# Mutating an antibody Fv against ribosomal protein uL18

The target was large ribosomal subunit protein uL18.

Target sequence: MRRSSENKNSRRQIRHARVRARVSGTKEKPRLSVFRSLRNITVQLIDDTASKTLCQSGGKEVGKEKVENYSGKCAVAYLAGKKLAEKAKALGVTKAVFDRGGYQYHGRVAALAAGARDGGLEF

Starting Fv, with heavy chain (HC) and light chain (LC) each numbered sequentially: VH: EVQLVESGGGLVQPGRSLTLSCGASGFTFSLTSMHWVRQAPGKGLEWVSGILPIIGETGYADSVKGRFIISRDNAKNSLYLHMRSLTAEDTALYYCAKLPPPYEDDSDAFDYWGQGTLVTVSS VL: QSVLTQPPSVSAAPGQKVAISCSGSTSNIGGNGVSWYQQFPGTAPKLLLYDNNKRPSGIPDRFSGSKSGTSATLGITGLQTGDEAVYFCSTLKDGGIVYLFGGGTKLTVL

Predicted starting complex, target first:
């Protein structure tokens, strides 16, 4: 039997493939794609019609600012989402289709989505 | 103080429809995953449906899939369960329950529950 | 029949301790945190433990939890007559949006 972490990654990949089949991004309404590991979170805006990443953000490029109500990894995720929205605004992108990547939608993924929304992305 | 108040239960005939409501206060509803859990008389708890905040993704138990529709109205801090094609097996006390907001990592438990609203499906 | 299996009942005398088991699979308990709920007659469930062993504010430390592989256990020490209730375990199915509950265990304090 594989270790629990390996089974979680395999099942996440299967779930992501099913989600991805229903979610596709364009230049005007790109796909907001999330990748989460134990220590980090990254997010991209992807134009699937051009197979191109328009911009990206992650926990490694955001500061350790205090965020009201958010703490730890969730504060980092919130800031990464908000940073992504700022980069999107600079590209003239205001809309996205959210792709949670097969992850559970709570904790860091939900915090990232809240930050992106607060930064001005519509989805 | 967190409050969840269910309403809309009652006696209905098989094959009919019913809509339950849950009014919420004391927390940031728009950031909160909301769920319905039911309990048939003298029986255990059964998760029925859930709706994620922000992205609005929904999930359903196999027993209700295709018949029930969960929805939310963030402006009214309200959760709804639209139930169609009711059968005797749907007779239960229906609870509104919430997850914590995504301020901290790794919380996926129902931290607050309402008092429930009784649905009786009988000829 | 519940996907998460709990004994239907357990009993012990006041002051003693009890363990309530919850058995699942690799896709639920094996990959997700387990929560426990206490339900008194005529009332809504109350969150007792989350993430296997964490206690919300106001829950005394005589309530404890653990997880090993695909099984979880709720431990209660220093039993009181006021602990008489039904206890449910719960976890996510496959890490998605769907939750599972155990069938519940009725605790009797004799």
């Amino acid at each position: 039997m594989r270790r629990s972490s390996e089974n979680k990654n395999s099942r996440r990949q299967i779930r992501h493939a099913r989600v991805r089949a229903r979610v596709s991004g364009t230049k005007e309404k790109p796909r907001l794609s999330v990748f989460r590991s134990l220590r980090n979170i990254t997010v991209q805006l992807i134009d699937d019609t051009a197979s191109k990443t328009l911009c990206q953000s992650g926990g490694k490029e955001v500061g350790k600012e205090k965020v009201e109500n958010y703490s730890g990894k969730c504060a980092v995720a919130y800031l990464a989402g908000k940073k992504l929205a700022e980069k999107a605004k600079a590209l003239g992108v205001t809309k996205a289709v959210f792709d949670r990547g097969g992850y559970q939608y709570h904790g860091r993924v939900a915090a990232l989505a809240a930050g992106a929304r607060d930064g001005g992305l519509e989805f | 103080e967190v409050q969840l108040v269910e309403s809309g239960g009652g006696l209905v005939q098989p094959g009919r429809s019913l809509t339950l409501s849950c009014g919420a206060s004391g927390f940031t509803f728009s950031l909160t995953s909301m769920h319905w859990v039911r309990q048939a008389p003298g029986k255990g708890l059964e998760w029925v449906s859930g709706i994620l905040p922000i992205i609005g993704e929904t999930g359903y138990a196999d027993s209700v899939k295709g018949r029930f529709i969960i929805s939310r109205d963030n402006a009214k801090n309200s959760l709804y369960l639209h139930m169609r094609s009711l059968t005797a097996e749907d007779t239960a006390l229906y609870y509104c329950a919430k997850l914590p907001p995504p301020y901290e990592d790794d919380s996926d438990a129902f931290d607050y529950w309402g008092q429930g609203t009784l649905v009786t499906v009988s000829s | 029949q519940s996907v998460l299996t709990q004994p239907p009942s357990v009993s012990a005398a006041p002051g003693q301790k009890v363990a309530i088991s919850c058995s699942g699979s690799t896709s639920n308990i094996g990959g997700n945190g387990v929560s426990w709920y206490q339900q008194f007659p005529g009332t809504a469930p109350k969150l007792l433990l989350y993430d296997n062993n964490k206690r919300p504010s106001g829950i005394p430390d005589r309530f404890s939890g653990s997880k090993s592989g695909t099984s979880a256990t709720l431990g209660i020490t220093g039993l009181q007559t006021g602990d008489e209730a039904v206890y449910f375990c719960s976890t996510l199915k496959d890490g998605g949006i769907v939750y599972l509950f155990g069938g519940g265990t009725k605790l009797t304090v004799l």

All the structures and binding effects described here were predicted by computer, and none was measured.

Variant 1. The starting design served as the first template, and the mutation was LC threonine 26 to tyrosine, in CDR-L1. The threonine only grazed target Arg11. The change was predicted to destabilize the complex severely. No reliable binding pose emerged, so the tyrosine's contacts were unknown. A large ring may have crowded the target's N-terminal segment, though the original contact was too slight to settle that.

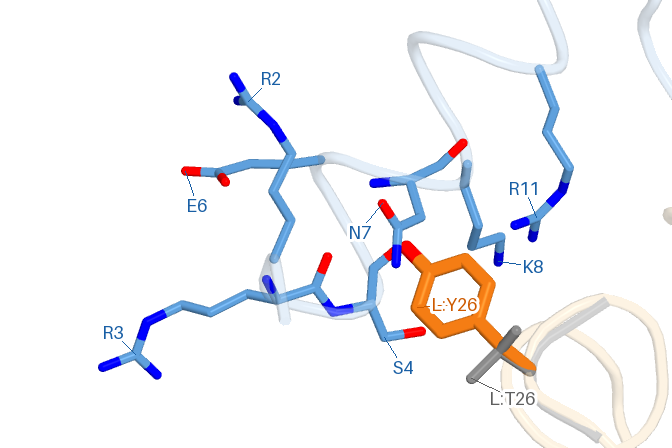
LC threonine 26 to tyrosine, overlaid on the template's pose, with the old side chain in gray, the new one in orange and target residues including Asn7, Lys8 and Arg11 in blue. Here and below, any dashes link polar atoms that lie close in one sampled model; the text follows the consensus of the predictions, so the two can differ.

Variant 2. Next door, LC serine 27 was changed to aspartate. This serine also lay just within reach of target Arg11. Computed binding went down sharply, and the Fv could not be placed with confidence. An acid near an arginine might suggest a salt bridge, but that takes suitable geometry as well as opposite charges. The contacts did not explain so large a loss.

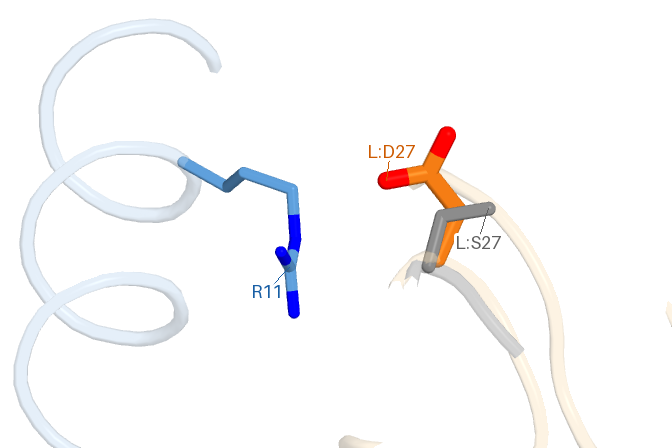
LC serine 27 to aspartate, overlaid on the template's pose beside target Arg11.

Variant 3. The mutation was HC tyrosine 103 to arginine, in CDR-H3. The tyrosine rested against target Asn69 and Tyr70, while its backbone hydrogen-bonded to the backbone of target Ser71. The modelled interaction got much weaker, leaving no dependable structure. A flexible, charged chain was probably a poor substitute for a flat ring against this target loop.

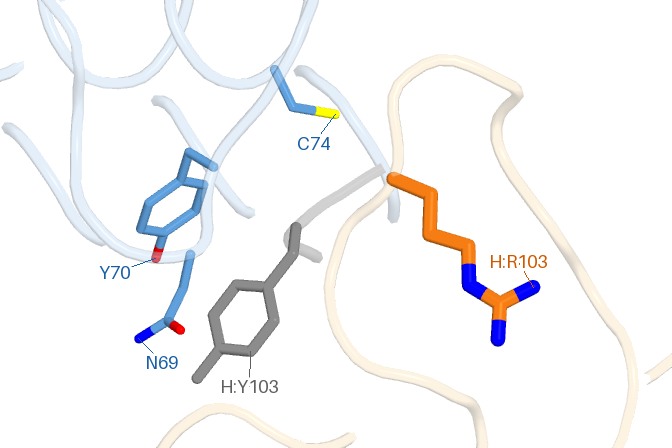
HC tyrosine 103 to arginine, overlaid on the template's pose with target Asn69, Tyr70 and Cys74.

Variant 4. This variant combined HC leucine 52 to proline, HC tyrosine 103 to glutamate and LC serine 27 to threonine. The leucine, in CDR-H2, leaned on target Tyr105, the tyrosine held the target loop from Asn69 to Ser71, and the serine brushed target Arg11. The set was expected to hurt badly, and its pose was uncertain. Proline could have bent CDR-H2 and glutamate could have cost ring packing, but the effects could not be separated.

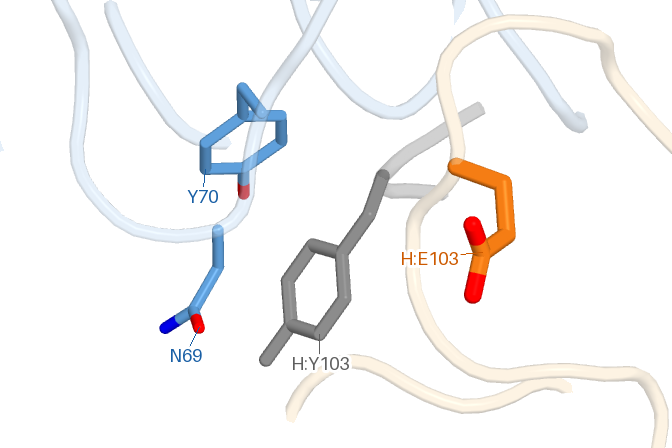
HC tyrosine 103 to glutamate, overlaid on the template's pose with target Asn69 and Tyr70.

Variant 5. In CDR-H2, HC glutamate 57 was changed to aspartate. The glutamate formed a salt bridge with target Arg100. Computed binding fell steeply, and no trustworthy arrangement of the complex was found. Aspartate keeps the charge but is one methylene shorter, which suggested that the acid needed glutamate's full length to reach the arginine.

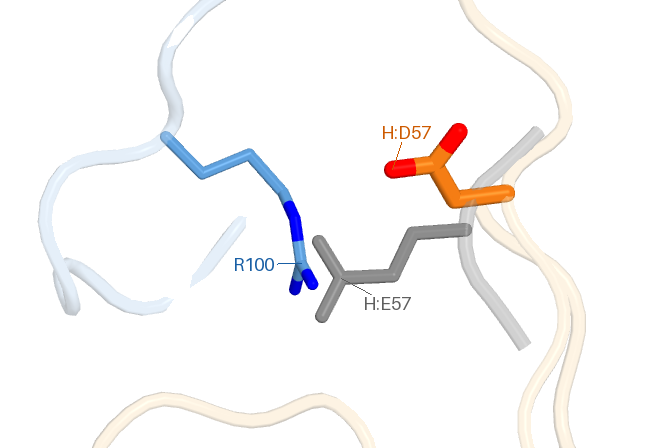
HC glutamate 57 to aspartate, shown with target Arg100.

Variant 6. The mutations were HC leucine 31 to tyrosine, HC isoleucine 54 to glycine and HC tyrosine 103 to isoleucine. The leucine, in CDR-H1, lightly touched target Tyr70 and Ala114. HC Ile54 nestled among target Ala113, Ala114, Arg117 and Phe123, with a backbone hydrogen bond to that arginine, and HC Tyr103 lay along target Asn69 to Ser71. Together they were predicted to destabilize the complex greatly, and the pose was unresolved. Glycine would leave a largely hydrophobic patch uncovered, a plausible cause that this combination could not isolate.

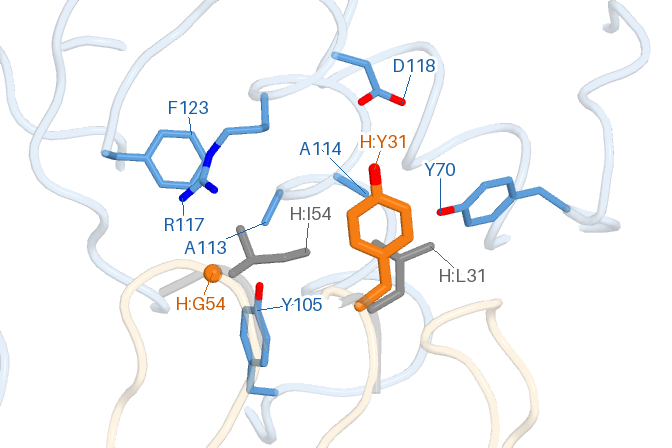
HC leucine 31 to tyrosine and HC isoleucine 54 to glycine, overlaid on the template's pose near target Tyr70, Ala113, Ala114, Arg117 and Phe123.

Variant 7. HC aspartate 105 to glutamate came with LC serine 27 to isoleucine and LC asparagine 32 to lysine. The aspartate made a salt bridge with target Arg108, the serine skimmed target Arg11, and the asparagine hydrogen-bonded to target Gln104. The modelled interaction became far weaker, with a structure too uncertain to read. Longer side chains may have upset the polar contacts, and lysine brought positive charge toward an arginine-rich surface, but no single mutation could be blamed.

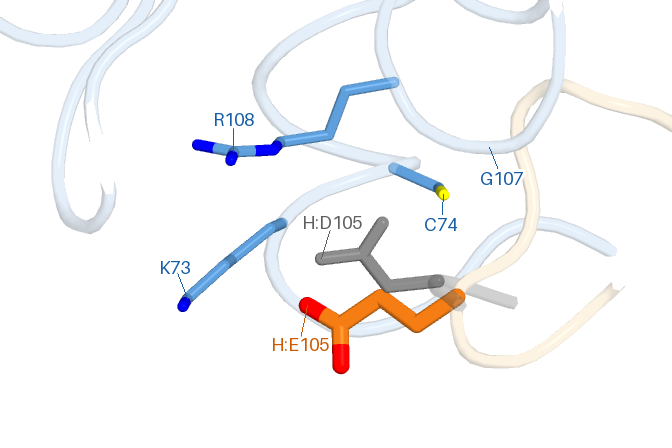
HC aspartate 105 to glutamate, overlaid on the template's pose with target Lys73, Cys74, Gly107 and Arg108.

Variant 8. This variant joined HC proline 53 to alanine, HC serine 107 to lysine and LC threonine 26 to methionine. The proline sat against target Tyr105 and hydrogen-bonded to it through the backbone. The serine had marginal contact with target His106, as did the threonine with target Arg11. Computed binding rose substantially, and the variant became the template. HC Ala53 kept the hydrogen bond without the packing, HC Lys107 found no lasting partner, and LC Met26 still only grazed target Arg11. HC Ile54 also lost its backbone bond to target Arg117. These contacts did not explain the gain. Removing proline may have relaxed CDR-H2, but none of the mutations was tried alone.

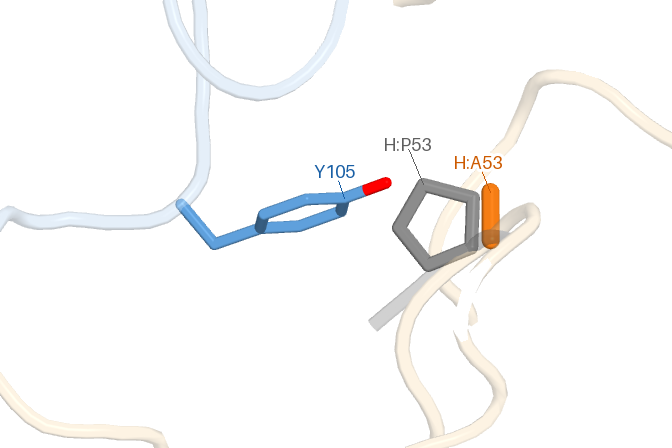
HC proline 53 to alanine, shown with target Tyr105.

Variant 9. The mutation was HC glutamate 104 to serine, in CDR-H3. The glutamate made glancing contact with target Ser71, Cys74 and Gly107. On this template, the change was expected to hurt considerably and was not kept. The serine had no steady hold on the target, and its neighbours loosened too. HC Pro102 came off target Ala111, HC Tyr103 lost its backbone bond to target Ser71, and HC Asp108 left target His106. The damage therefore seemed to come from a change in how the whole loop sat.

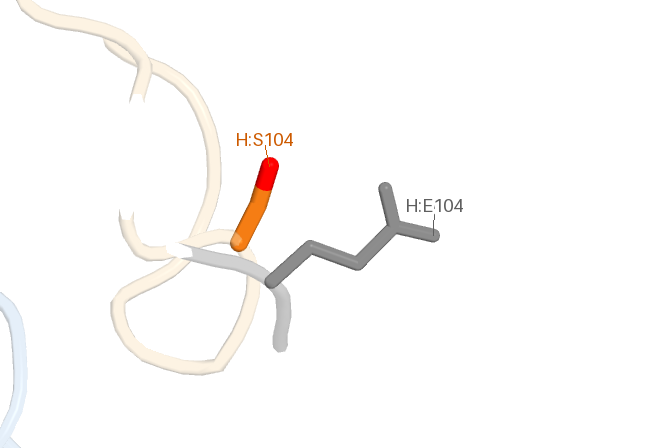
HC glutamate 104 to serine, with the template overlaid on the variant's pose and no target residue near enough to draw.

Variant 10. HC tyrosine 103 to isoleucine was now tried alone, replacing the ring that lay against target Asn69 and Tyr70. The modelled interaction got weaker, so the template stayed. Isoleucine preserved the backbone bond to target Ser71 but lost the packing. Elsewhere, HC Ile54 regained its bond to target Arg117, and HC Asp106 hydrogen-bonded to the backbone of target Arg108. Those additions apparently could not make up for the ring's broad surface.

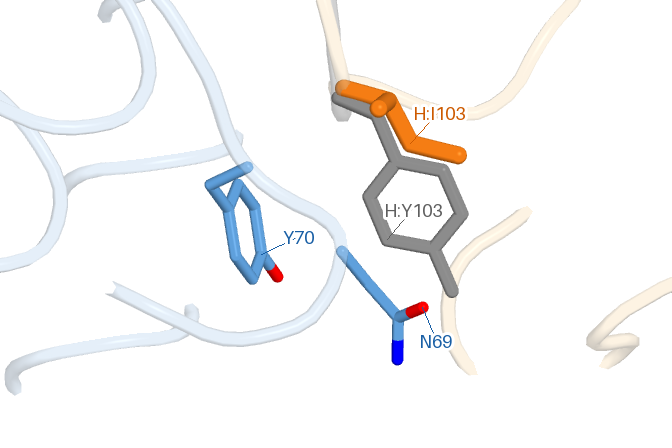
HC tyrosine 103 to isoleucine, shown with target Asn69 and Tyr70.

Variant 11. One position earlier, HC proline 102 was changed to asparagine. The proline pressed against Ala110 and Ala111 on a target helix. This was predicted to destabilize the complex strongly and was set aside. Asparagine retained only the contact with target Ala110. HC Tyr103 lost its bond to target Ser71 and HC Asp108 slipped off target His106, although HC Ile54 recovered its bond to target Arg117. Proline probably both matched the nonpolar alanines and stiffened CDR-H3, jobs that a flexible, polar residue does poorly.

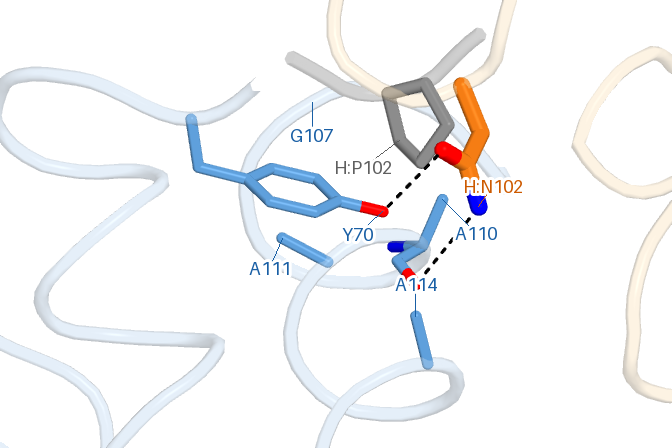
HC proline 102 to asparagine, shown with target Tyr70, Gly107, Ala110, Ala111 and Ala114.

Variant 12. In CDR-L3, the mutation was LC leucine 92 to aspartate. The leucine lay against target Gln104. Computed binding went up, and this variant took over as the template. The aspartate hydrogen-bonded to the same glutamine. Nearby, LC Asp94 traded a backbone bond to target Arg15 for a salt bridge with target Arg100, and LC Gly95 paired its backbone with that of target Tyr105. A hydrogen-bond acceptor likely suited the glutamine's amide better than a hydrocarbon did, and may have helped the loop settle.

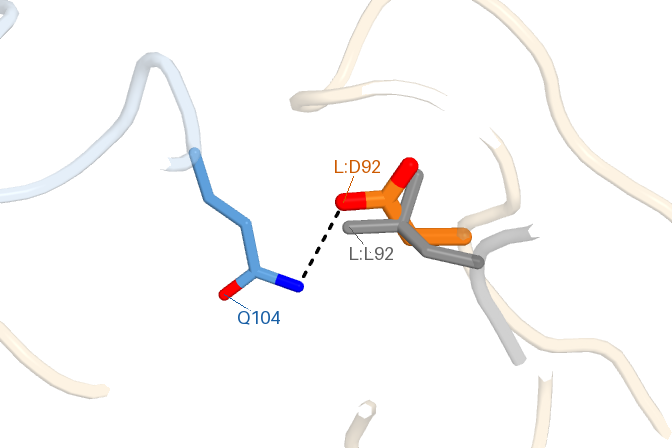
LC leucine 92 to aspartate, shown with target Gln104.

Variant 13. HC glutamate 104 to serine was applied to the template carrying LC Asp92. As before, the glutamate only skimmed target Ser71, Cys74 and Gly107. Here the mutation was expected to help, and it was carried forward. Serine kept those light contacts, HC Tyr103 added backbone hydrogen bonding to target Ser71, and HC Lys107 hydrogen-bonded to target Gln104, while HC Asp108 left target His106. Only LC Asp92 distinguished this sequence from variant 9. Firmer anchoring by the light chain may have let CDR-H3 adjust to the smaller residue without lifting away.

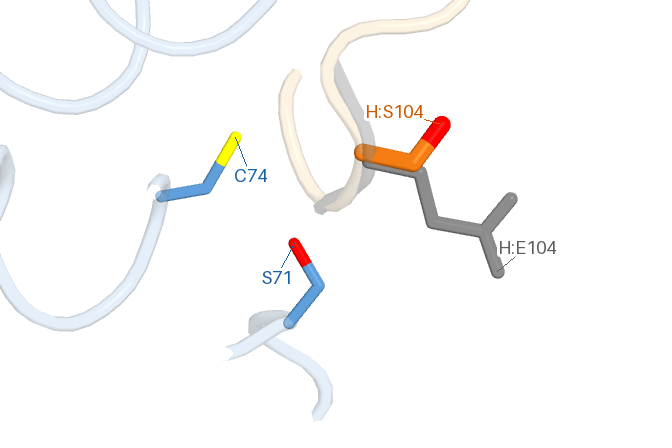
HC glutamate 104 to serine, shown with target Ser71 and Cys74.

Variant 14. The mutations were HC leucine 31 to aspartate, LC asparagine 32 to glutamine and LC isoleucine 97 to glutamate. The leucine brushed target Tyr70, Ala114 and Arg117, the asparagine hydrogen-bonded to target Gln104, and the isoleucine just reached target Arg100. The modelled interaction weakened greatly, and the template was retained. None of the new side chains held a steady contact, and the Fv shifted. HC Ser30 lost a hydrogen bond to target Arg117, HC Tyr103 lost one to target Ser71, and HC Asp105 stopped packing against target Arg108. Either the new charges or the longer amide could have disturbed the fit.

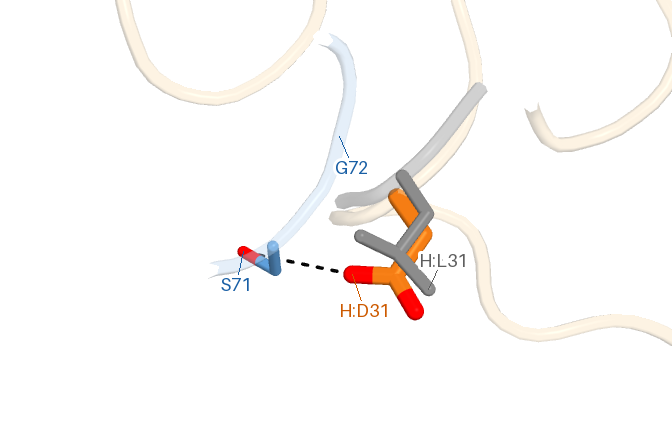
HC leucine 31 to aspartate, with the template overlaid on the variant's pose near target Ser71 and Gly72.

The best design overall was variant 13, predicted to bind far better than the start. It carried HC proline 53 to alanine, HC glutamate 104 to serine, HC serine 107 to lysine, LC threonine 26 to methionine and LC leucine 92 to aspartate.

Final sequence: VH: EVQLVESGGGLVQPGRSLTLSCGASGFTFSLTSMHWVRQAPGKGLEWVSGILAIIGETGYADSVKGRFIISRDNAKNSLYLHMRSLTAEDTALYYCAKLPPPYSDDKDAFDYWGQGTLVTVSS VL: QSVLTQPPSVSAAPGQKVAISCSGSMSNIGGNGVSWYQQFPGTAPKLLLYDNNKRPSGIPDRFSGSKSGTSATLGITGLQTGDEAVYFCSTDKDGGIVYLFGGGTKLTVL

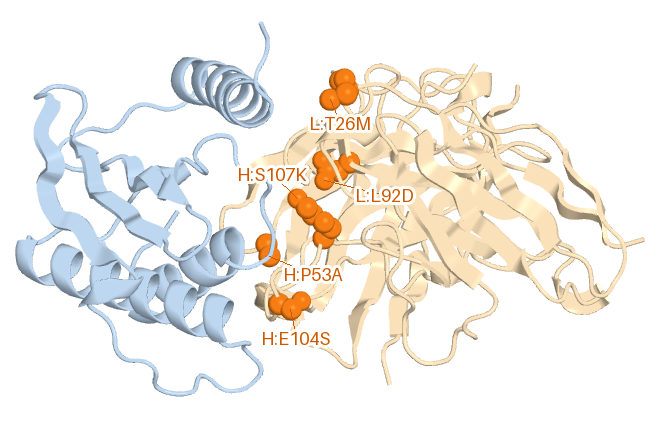
The whole final complex, with the target in pale blue, the Fv in pale orange and side chains that differ from the start as orange spheres.

Against this target, the predictions favored hydrophobic packing supported by well-placed polar groups. In CDR-H2, aliphatic HC Leu52, Ile54 and Ile55 covered target Phe98, Tyr105, Phe123 and the helix around Ala114. In CDR-H3, they favored a rigid, nonpolar proline at HC 102 against target Ala110 and Ala111, and an aromatic ring at HC 103 against target Asn69 and Tyr70. Acids met the target's arginines, with a full-length glutamate at HC 57 for Arg100 and an aspartate at HC 105 for Arg108. Target Gln104 was best served by hydrogen-bonding partners, namely LC Asn32, LC Asp92 and HC Lys107. Serine at HC 104 was favored only alongside LC Asp92.

The predictions argued against shortening HC Glu57, removing the ring of HC Tyr103, making HC 102 polar, and placing tyrosine at LC 26 or aspartate at LC 27. Stripping the CDR-H2 hydrophobic side chains and lengthening LC Asn32 also looked risky, though they were tried only in combinations. Despite the target's many arginines, extra negative charge was not enough by itself: the added acid that was predicted to help had a specific hydrogen-bonding partner within reach.